A phenylalanine near the end of the target's chain, flanked by leucines and a valine, gives this site a distinctly greasy corner. The target is CheC from Bacillales, a phosphatase that acts on the chemotaxis protein CheY-P, and the binder is a three-helix miniprotein of 68 residues. Every structure and every shift in binding described here is computed, and none has been checked by experiment.

Target sequence: MDVFSRLDAFQFDVLREVGNIGSGHAVTALSQLLQRRVNMRVPQVKLVPFDEVADAVGGAEAVVAAVFQRVEGDVPGSLYFLMDLVTARQLLETLLGAVPSPEGFSDLERSALQEIGNILSGSYLSSLADLTGLTFQPSIPALAIDMAGALLSVGLHELGRFGDVALVIDTVFAEGETVLDSHFILIPEPEAIDRLFRALGVPLP

Starting binder: MSLMEMLKRMVELARRIQEGDESAKEEYKRILREFLERSAKEDPAMYVLGIFVVQLAIVGSEYYRRRQ

Predicted starting complex, target first:
Amino acid sequence: MDVFSRLDAFQFDVLREVGNIGSGHAVTALSQLLQRRVNMRVPQVKLVPFDEVADAVGGAEAVVAAVFQRVEGDVPGSLYFLMDLVTARQLLETLLGAVPSPEGFSDLERSALQEIGNILSGSYLSSLADLTGLTFQPSIPALAIDMAGALLSVGLHELGRFGDVALVIDTVFAEGETVLDSHFILIPEPEAIDRLFRALGVPLP
Amino acid sequence: MSLMEMLKRMVELARRIQEGDESAKEEYKRILREFLERSAKEDPAMYVLGIFVVQLAIVGSEYYRRRQ
Repeated sequence: MDVFSRLDAFQFDVLREVGNIGSGHAVTALSQLLQRRVNMRVPQVKLVPFDEVADAVGGAEAVVAAVFQRVEGDVPGSLYFLMDLVTARQLLETLLGAVPSPEGFSDLERSALQEIGNILSGSYLSSLADLTGLTFQPSIPALAIDMAGALLSVGLHELGRFGDVALVIDTVFAEGETVLDSHFILIPEPEAIDRLFRALGVPLP
Repeated sequence: MSLMEMLKRMVELARRIQEGDESAKEEYKRILREFLERSAKEDPAMYVLGIFVVQLAIVGSEYYRRRQ
């Protein structure tokens, strides 16, 4: 689990540089959509075994809002944008200007969460495609609310082609002193992640 | 050099570094610093992408190193 404890001196220098400059501030596509100052802090990227993904996002029994998309193309797999319900409600309050009902999410609130997930996934995938020349074709997003472990289990059964590892991106949004944690998860099909890493300059054995 | 060109150069330098080219490390760090400073001001989406790409490359390198 502690990949960063084994980094060499160069890798530490690179991550330190990212932290030094990145801690200043960041403006994201989400800020432009909201027409507000919602800063996205430095994302933290992890590669975890698939059976540990639920723990990486707060535990299998944590109830989350999840925006799901299938990805086709050169790196086929599944995408999830996850947050716990407190975070989801706070993000919606920031986005829509009103406190969501404690009884659940309206159709508008559901659509807003789906659109946020779609914007974030589109931004990451489009930029990766531009950088690498690979193709990524995400599906229309779907929203589900359930325990994280249940959502991941259903995705595995329906897709049947999860690889051994998941790419987890911890995304933190900030508005003033309010900090909202979310997780962006790419679970590639077996061996598909090798194509991505090769295109990013990672030598494979 | 455009922001995307800086990222593409960093990917090439990262490949050389992984192959043992020590001379590429200083150029990588120089371009990274310039990229982060420019993108934070000029293109926040590109700024986030660059941080993501840098971390992804490091994570991938350690993943395969452990499996040798």

Each candidate is made from the best design so far, called the template, and compared with it.

## Candidate 1: position 60

Changing binder glycine 60 to tyrosine weakens predicted binding. Gly60, on the third helix, only grazes the target's Phe197 and Val202. With tyrosine, the model cannot place the binder reliably, perhaps because the ring needs more room than this spot offers.

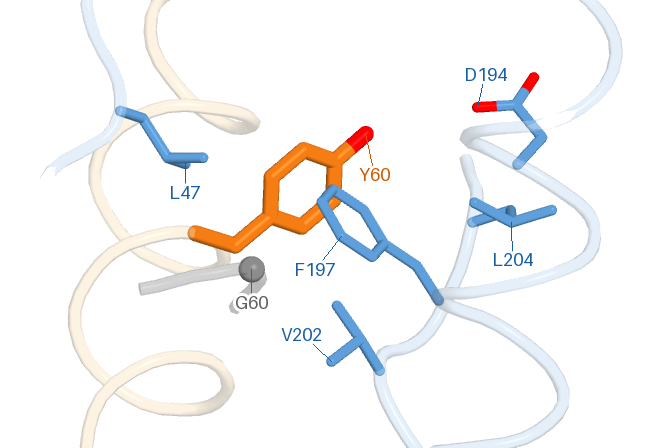
Glycine 60 to tyrosine near target Phe197 and Val202, with the old residue gray, the new one orange and the target's residues blue. Throughout, dashed lines are the polar contacts of just the one model drawn; some don't hold up in repeat predictions, and the text doesn't count them.

## Candidate 2: position 25

Lysine 25 to arginine leaves predicted affinity about the same. Both long, positive side chains reach from the second helix to rest against target Phe10, so they appear interchangeable. The template keeps its lysine.

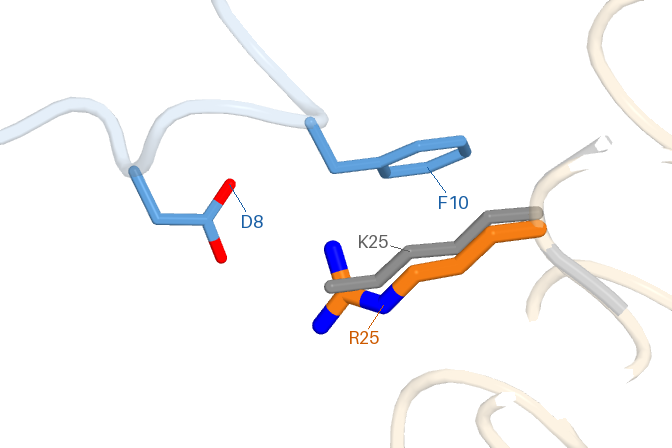
Lysine 25 to arginine, beside target Asp8 and Phe10.

## Candidate 3: positions 44 and 55

Proline 44 to leucine, paired with glutamine 55 to leucine, is disfavored by the calculation. In the template's third helix, Pro44 touches target Val27, while Gln55 hydrogen-bonds to the backbone of target Pro43 and Val45. Leucine's side chain cannot make those bonds, but the new complex is uncertain and either change could be responsible.

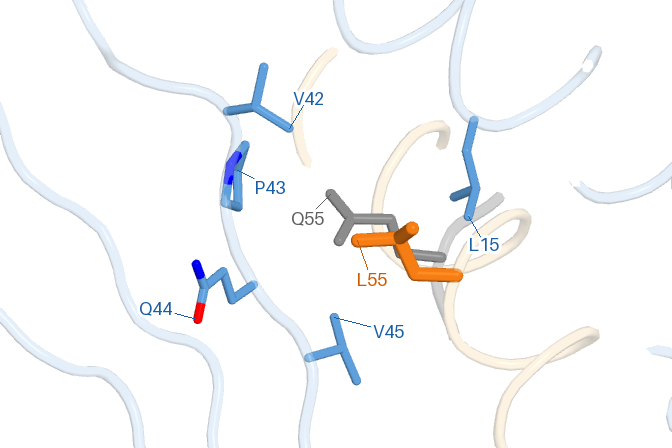
Glutamine 55 to leucine, with target Pro43, Gln44 and Val45.

## Candidate 4: position 60

With glycine 60 to alanine, predicted affinity falls. The added methyl group sits against target Phe197 and Val202, which looks reasonable, so the contacts alone do not explain the loss. Since tyrosine also loses here, the helix may need to approach more closely than either side chain allows.

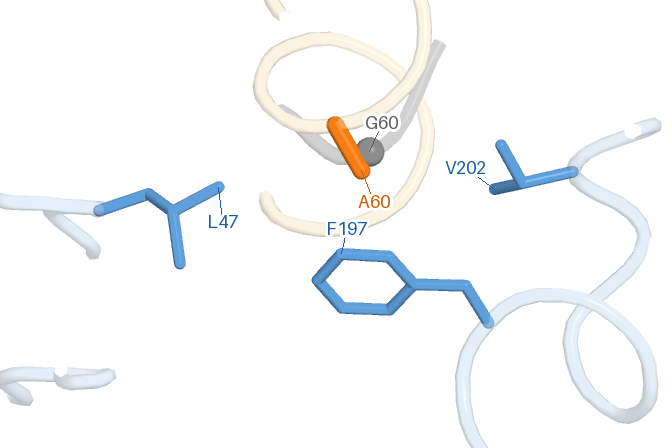
Glycine 60 to alanine, among target Leu47, Phe197 and Val202.

## Candidate 5: position 55

Glutamine 55 to isoleucine makes the design less likely to bind, by the model. No dependable bound arrangement emerges. This time the glutamine is replaced alone, and like leucine before it, isoleucine has no amide to offer the backbone of target Pro43 and Val45. Those hydrogen bonds probably help hold the helix in register.

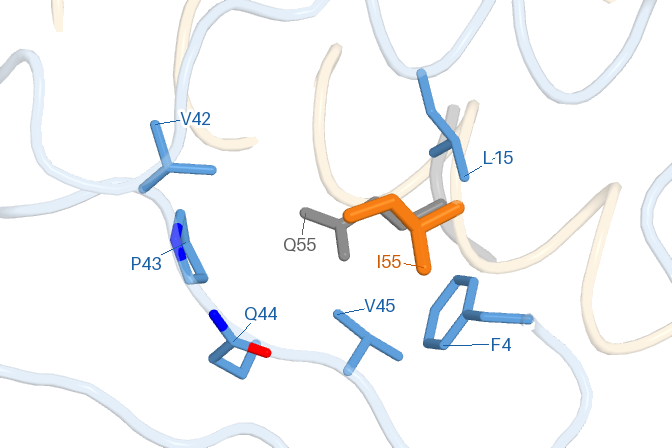
Glutamine 55 to isoleucine, near target Leu15, Pro43 and Val45.

## Candidate 6: positions 61 and 65

Serine 61 to phenylalanine and arginine 65 to tyrosine together decrease predicted affinity. Late in the binder's third helix, Ser61 just brushes target Gln11 and Val202, and Arg65 has no consistent partner. Two new rings may crowd the interface, though the placement is too uncertain to tell.

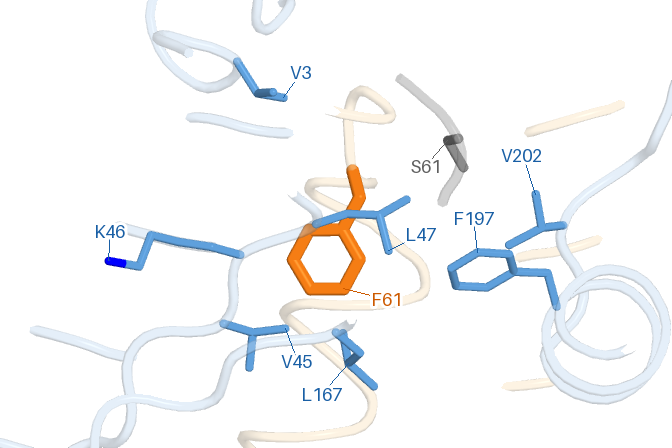
Serine 61 to phenylalanine, overlaid on the template's pose, with target Val45, Leu47, Phe197 and Val202.

## Candidate 7: positions 4 and 62

Combining methionine 4 to isoleucine with glutamate 62 to aspartate has little effect on predicted binding. On the first helix, Ile4 keeps contact with target Leu131 but loses Asp130. The shorter Asp62 gives up target Leu7 and a hydrogen bond to Gln11, and forms a salt bridge with target Arg6. Gains and losses may cancel, and neither change is kept.

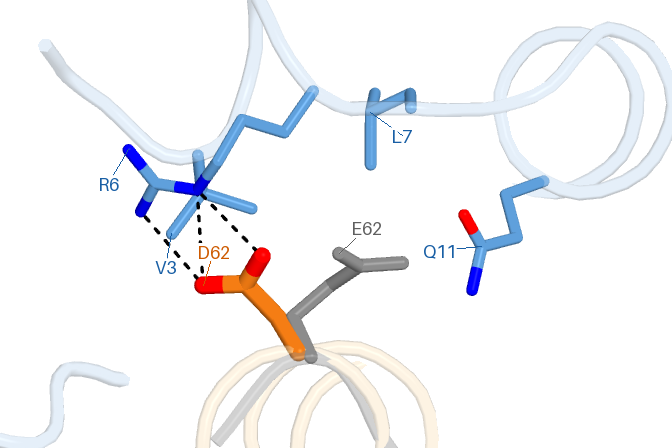
Glutamate 62 to aspartate, with target Val3, Arg6, Leu7 and Gln11.

## Candidate 8: position 28

Tyrosine 28 to isoleucine gives weaker predicted binding. The tyrosine, on the second helix, lies against target Phe10 and Val14, and without it the model finds no convincing fit. Isoleucine is hydrophobic too, so the ring's reach and broad face are probably what matter.

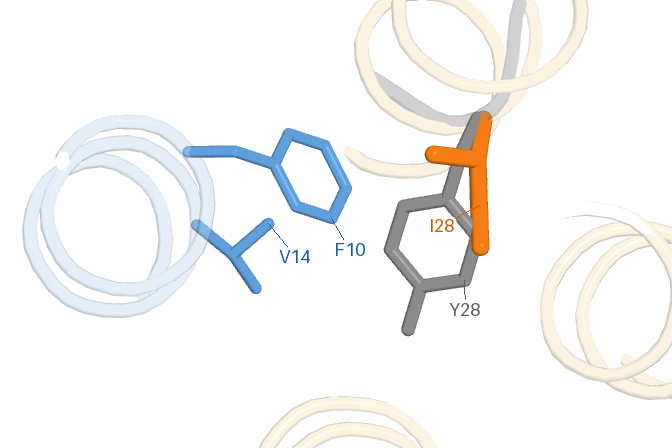
Tyrosine 28 to isoleucine, opposite target Phe10 and Val14.

## Candidate 9: position 51

Isoleucine 51 to leucine is neither favored nor disfavored by the calculation. This third-helix position still meets target Val18 and Val42 and adds Pro43, while binder Phe52 loses touch with target Tyr124. The patch seems to accept either shape, and the template retains isoleucine.

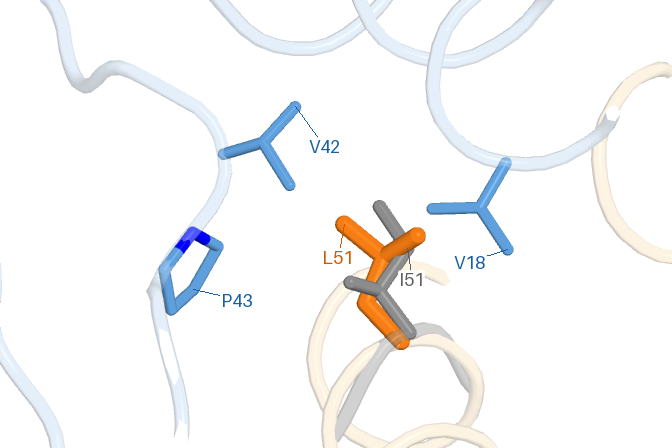
Isoleucine 51 to leucine, with target Val18, Val42 and Pro43.

## Candidate 10: positions 53 and 64

When valine 53 to arginine joins tyrosine 64 to aspartate, predicted affinity falls sharply. The template's Val53 touches target Leu131. Its Tyr64 hydrogen-bonds to target Asp194 and nestles among Phe197, Val202, Leu204 and Pro205.

Both changes bring charge to largely nonpolar surfaces, and the new aspartate could also repel target Asp194. That is plausible chemistry, but there is no trustworthy structure for this candidate, and the two effects cannot be separated.

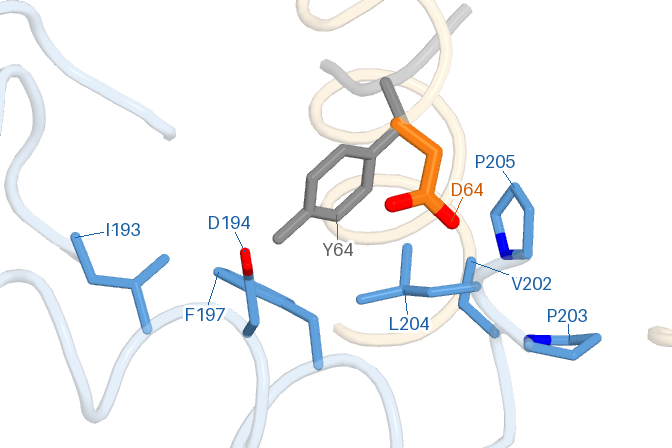
Tyrosine 64 to aspartate, with target Asp194, Phe197, Val202, Leu204 and Pro205.

## Candidate 11: positions 14 and 33

Alanine 14 to asparagine, with arginine 33 to alanine, increases predicted affinity. On the first helix, Ala14 hardly reaches target Gly201, whereas asparagine hydrogen-bonds to that loop residue's backbone. Neighboring binder Arg15 gains a backbone bond there too.

On the second helix, losing Arg33 removes a salt bridge with target Glu17. The firmer hold on the loop may outweigh that, although neither change is tested alone. Both enter the template.

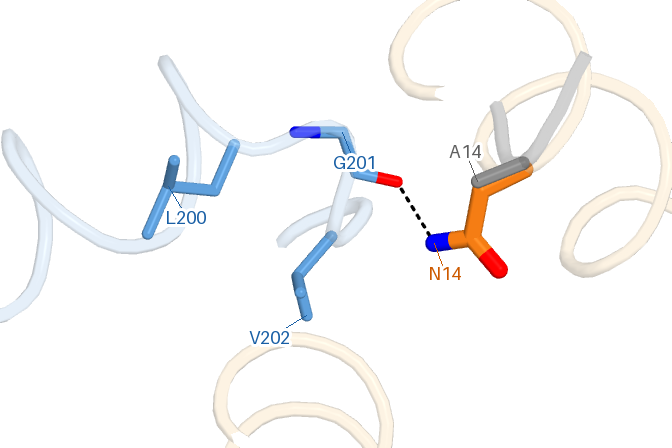
Alanine 14 to asparagine, beside target Leu200, Gly201 and Val202.

## Candidate 12: position 14

Asparagine 14 to isoleucine is strongly disfavored by the calculation. The side-chain hydrogen bond to target Gly201 disappears, and isoleucine makes only glancing contact in its place. Losing the bond with almost nothing in return likely contributes to the drop, and Asn14 stays.

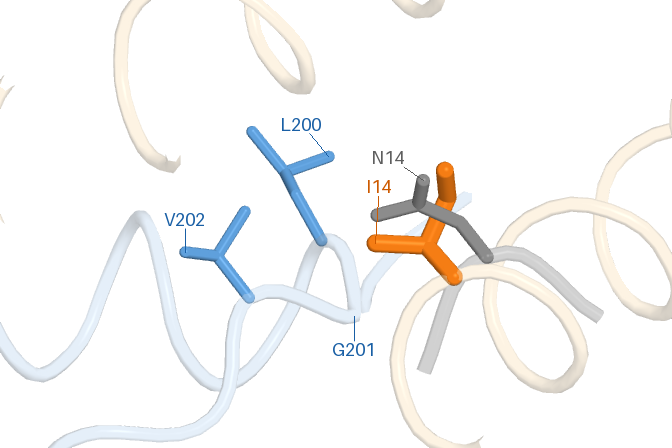
Asparagine 14 to isoleucine, beside target Leu200, Gly201 and Val202.

## Candidate 13: position 57

Alanine 57 to glutamine makes predicted binding stronger. From the third helix, alanine scarcely meets target Leu200 and Val202. Glutamine leans on both and hydrogen-bonds to the Leu200 backbone. Its nonpolar stem and polar tip seem well matched to a surface that mixes greasy side chains with exposed backbone. The change is carried forward.

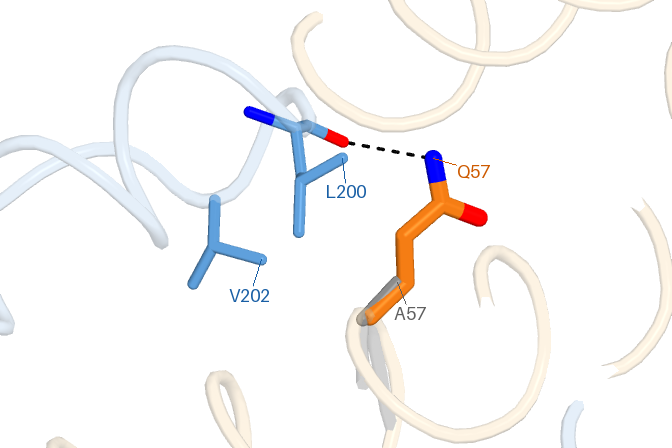
Alanine 57 to glutamine, with target Leu200 and Val202.

## Candidate 14: positions 7 and 62

With leucine 7 to tyrosine and glutamate 62 to tryptophan, the design is far less likely to bind, by the model. Binder Tyr7 presses on target Leu131, which leucine only skimmed, and Trp62 trades target Val3 for Met1 and Leu7.

Meanwhile, binder Met4 loses target Asp130, and binder Lys8 and Val11 lose target Leu131. The extra bulk may pry the first helix away, though either change could contribute. Neither is kept.

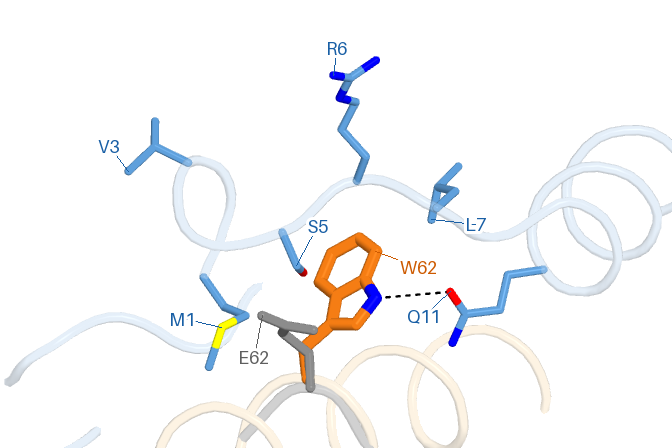
Glutamate 62 to tryptophan, near target Met1, Val3, Arg6 and Leu7.

## Candidate 15: positions 49 and 52

Leucine 49 to phenylalanine comes with phenylalanine 52 to isoleucine, and predicted affinity rises. Where Leu49 touched only target Ser127, Phe49 also covers Leu128 and Leu131. The smaller Ile52 keeps target Pro43, Tyr124 and Ile169 and adds Val45. Nearby, binder Ala45 gains a backbone hydrogen bond with target Val27.

In effect, the ring moves one turn along the third helix, which may distribute the bulk better. The pair joins the template and shares the credit.

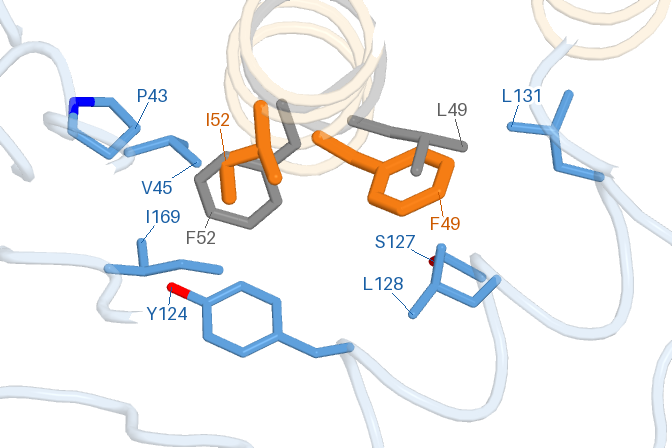
Leucine 49 to phenylalanine and phenylalanine 52 to isoleucine, with target Val45, Tyr124, Leu128 and Leu131.

## Candidate 16: position 14

After changing asparagine 14 to tyrosine, predicted affinity holds roughly steady. The hydrogen bonds to target Gly201 are lost, but the ring settles against target Phe10, Gly201 and Val202. That packing may supply the compensation isoleucine could not. The template keeps asparagine.

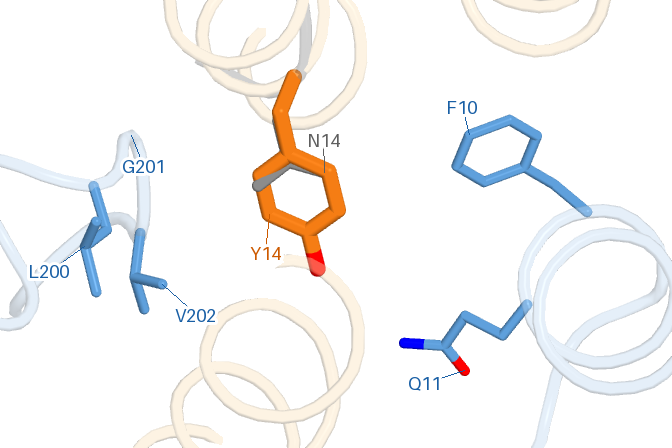
Asparagine 14 to tyrosine, with target Phe10, Gly201 and Val202.

## What the predictions favor

The best design is candidate 15: MSLMEMLKRMVELNRRIQEGDESAKEEYKRILAEFLERSAKEDPAMYVFGIIVVQLQIVGSEYYRRRQ

It differs from the start by Asn14, Ala33, Phe49, Ile52 and Gln57. Its predicted binding is much stronger, and its interface is modelled with confidence.

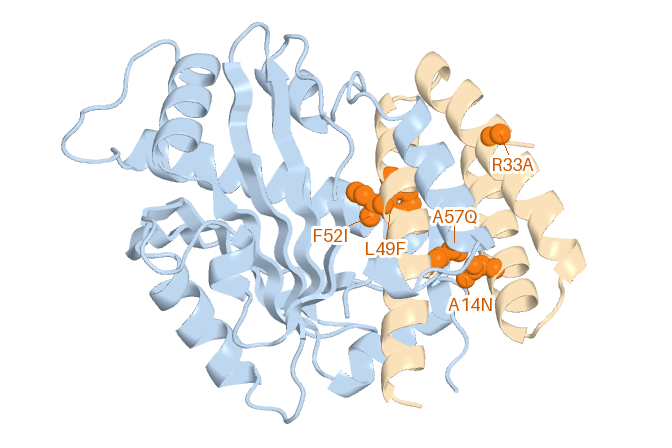
The final complex, with the target pale blue, the binder pale orange and the side chains that differ from the start as orange spheres.

The predictions favor a largely hydrophobic third helix as the core of the interface. On the binder, that means Phe49 paired with Ile52, isoleucine or leucine at 51, and Tyr64 in the corner around target Phe197. The second helix adds an aromatic ring at 28, against target Phe10 and Val14, while the first lies along target Leu131.

Amide side chains are favored where the target exposes its backbone: binder Gln55 at target Pro43 and Val45, binder Gln57 at target Leu200, and binder Asn14 at target Gly201, where tyrosine does about as well through packing.

The calculations argue for keeping glycine at binder position 60 and avoiding isoleucine at 14, 28 or 55. On the less direct evidence of paired changes, they also discourage charges at 53 and 64, and large rings at 7 and 62 or at 61 and 65.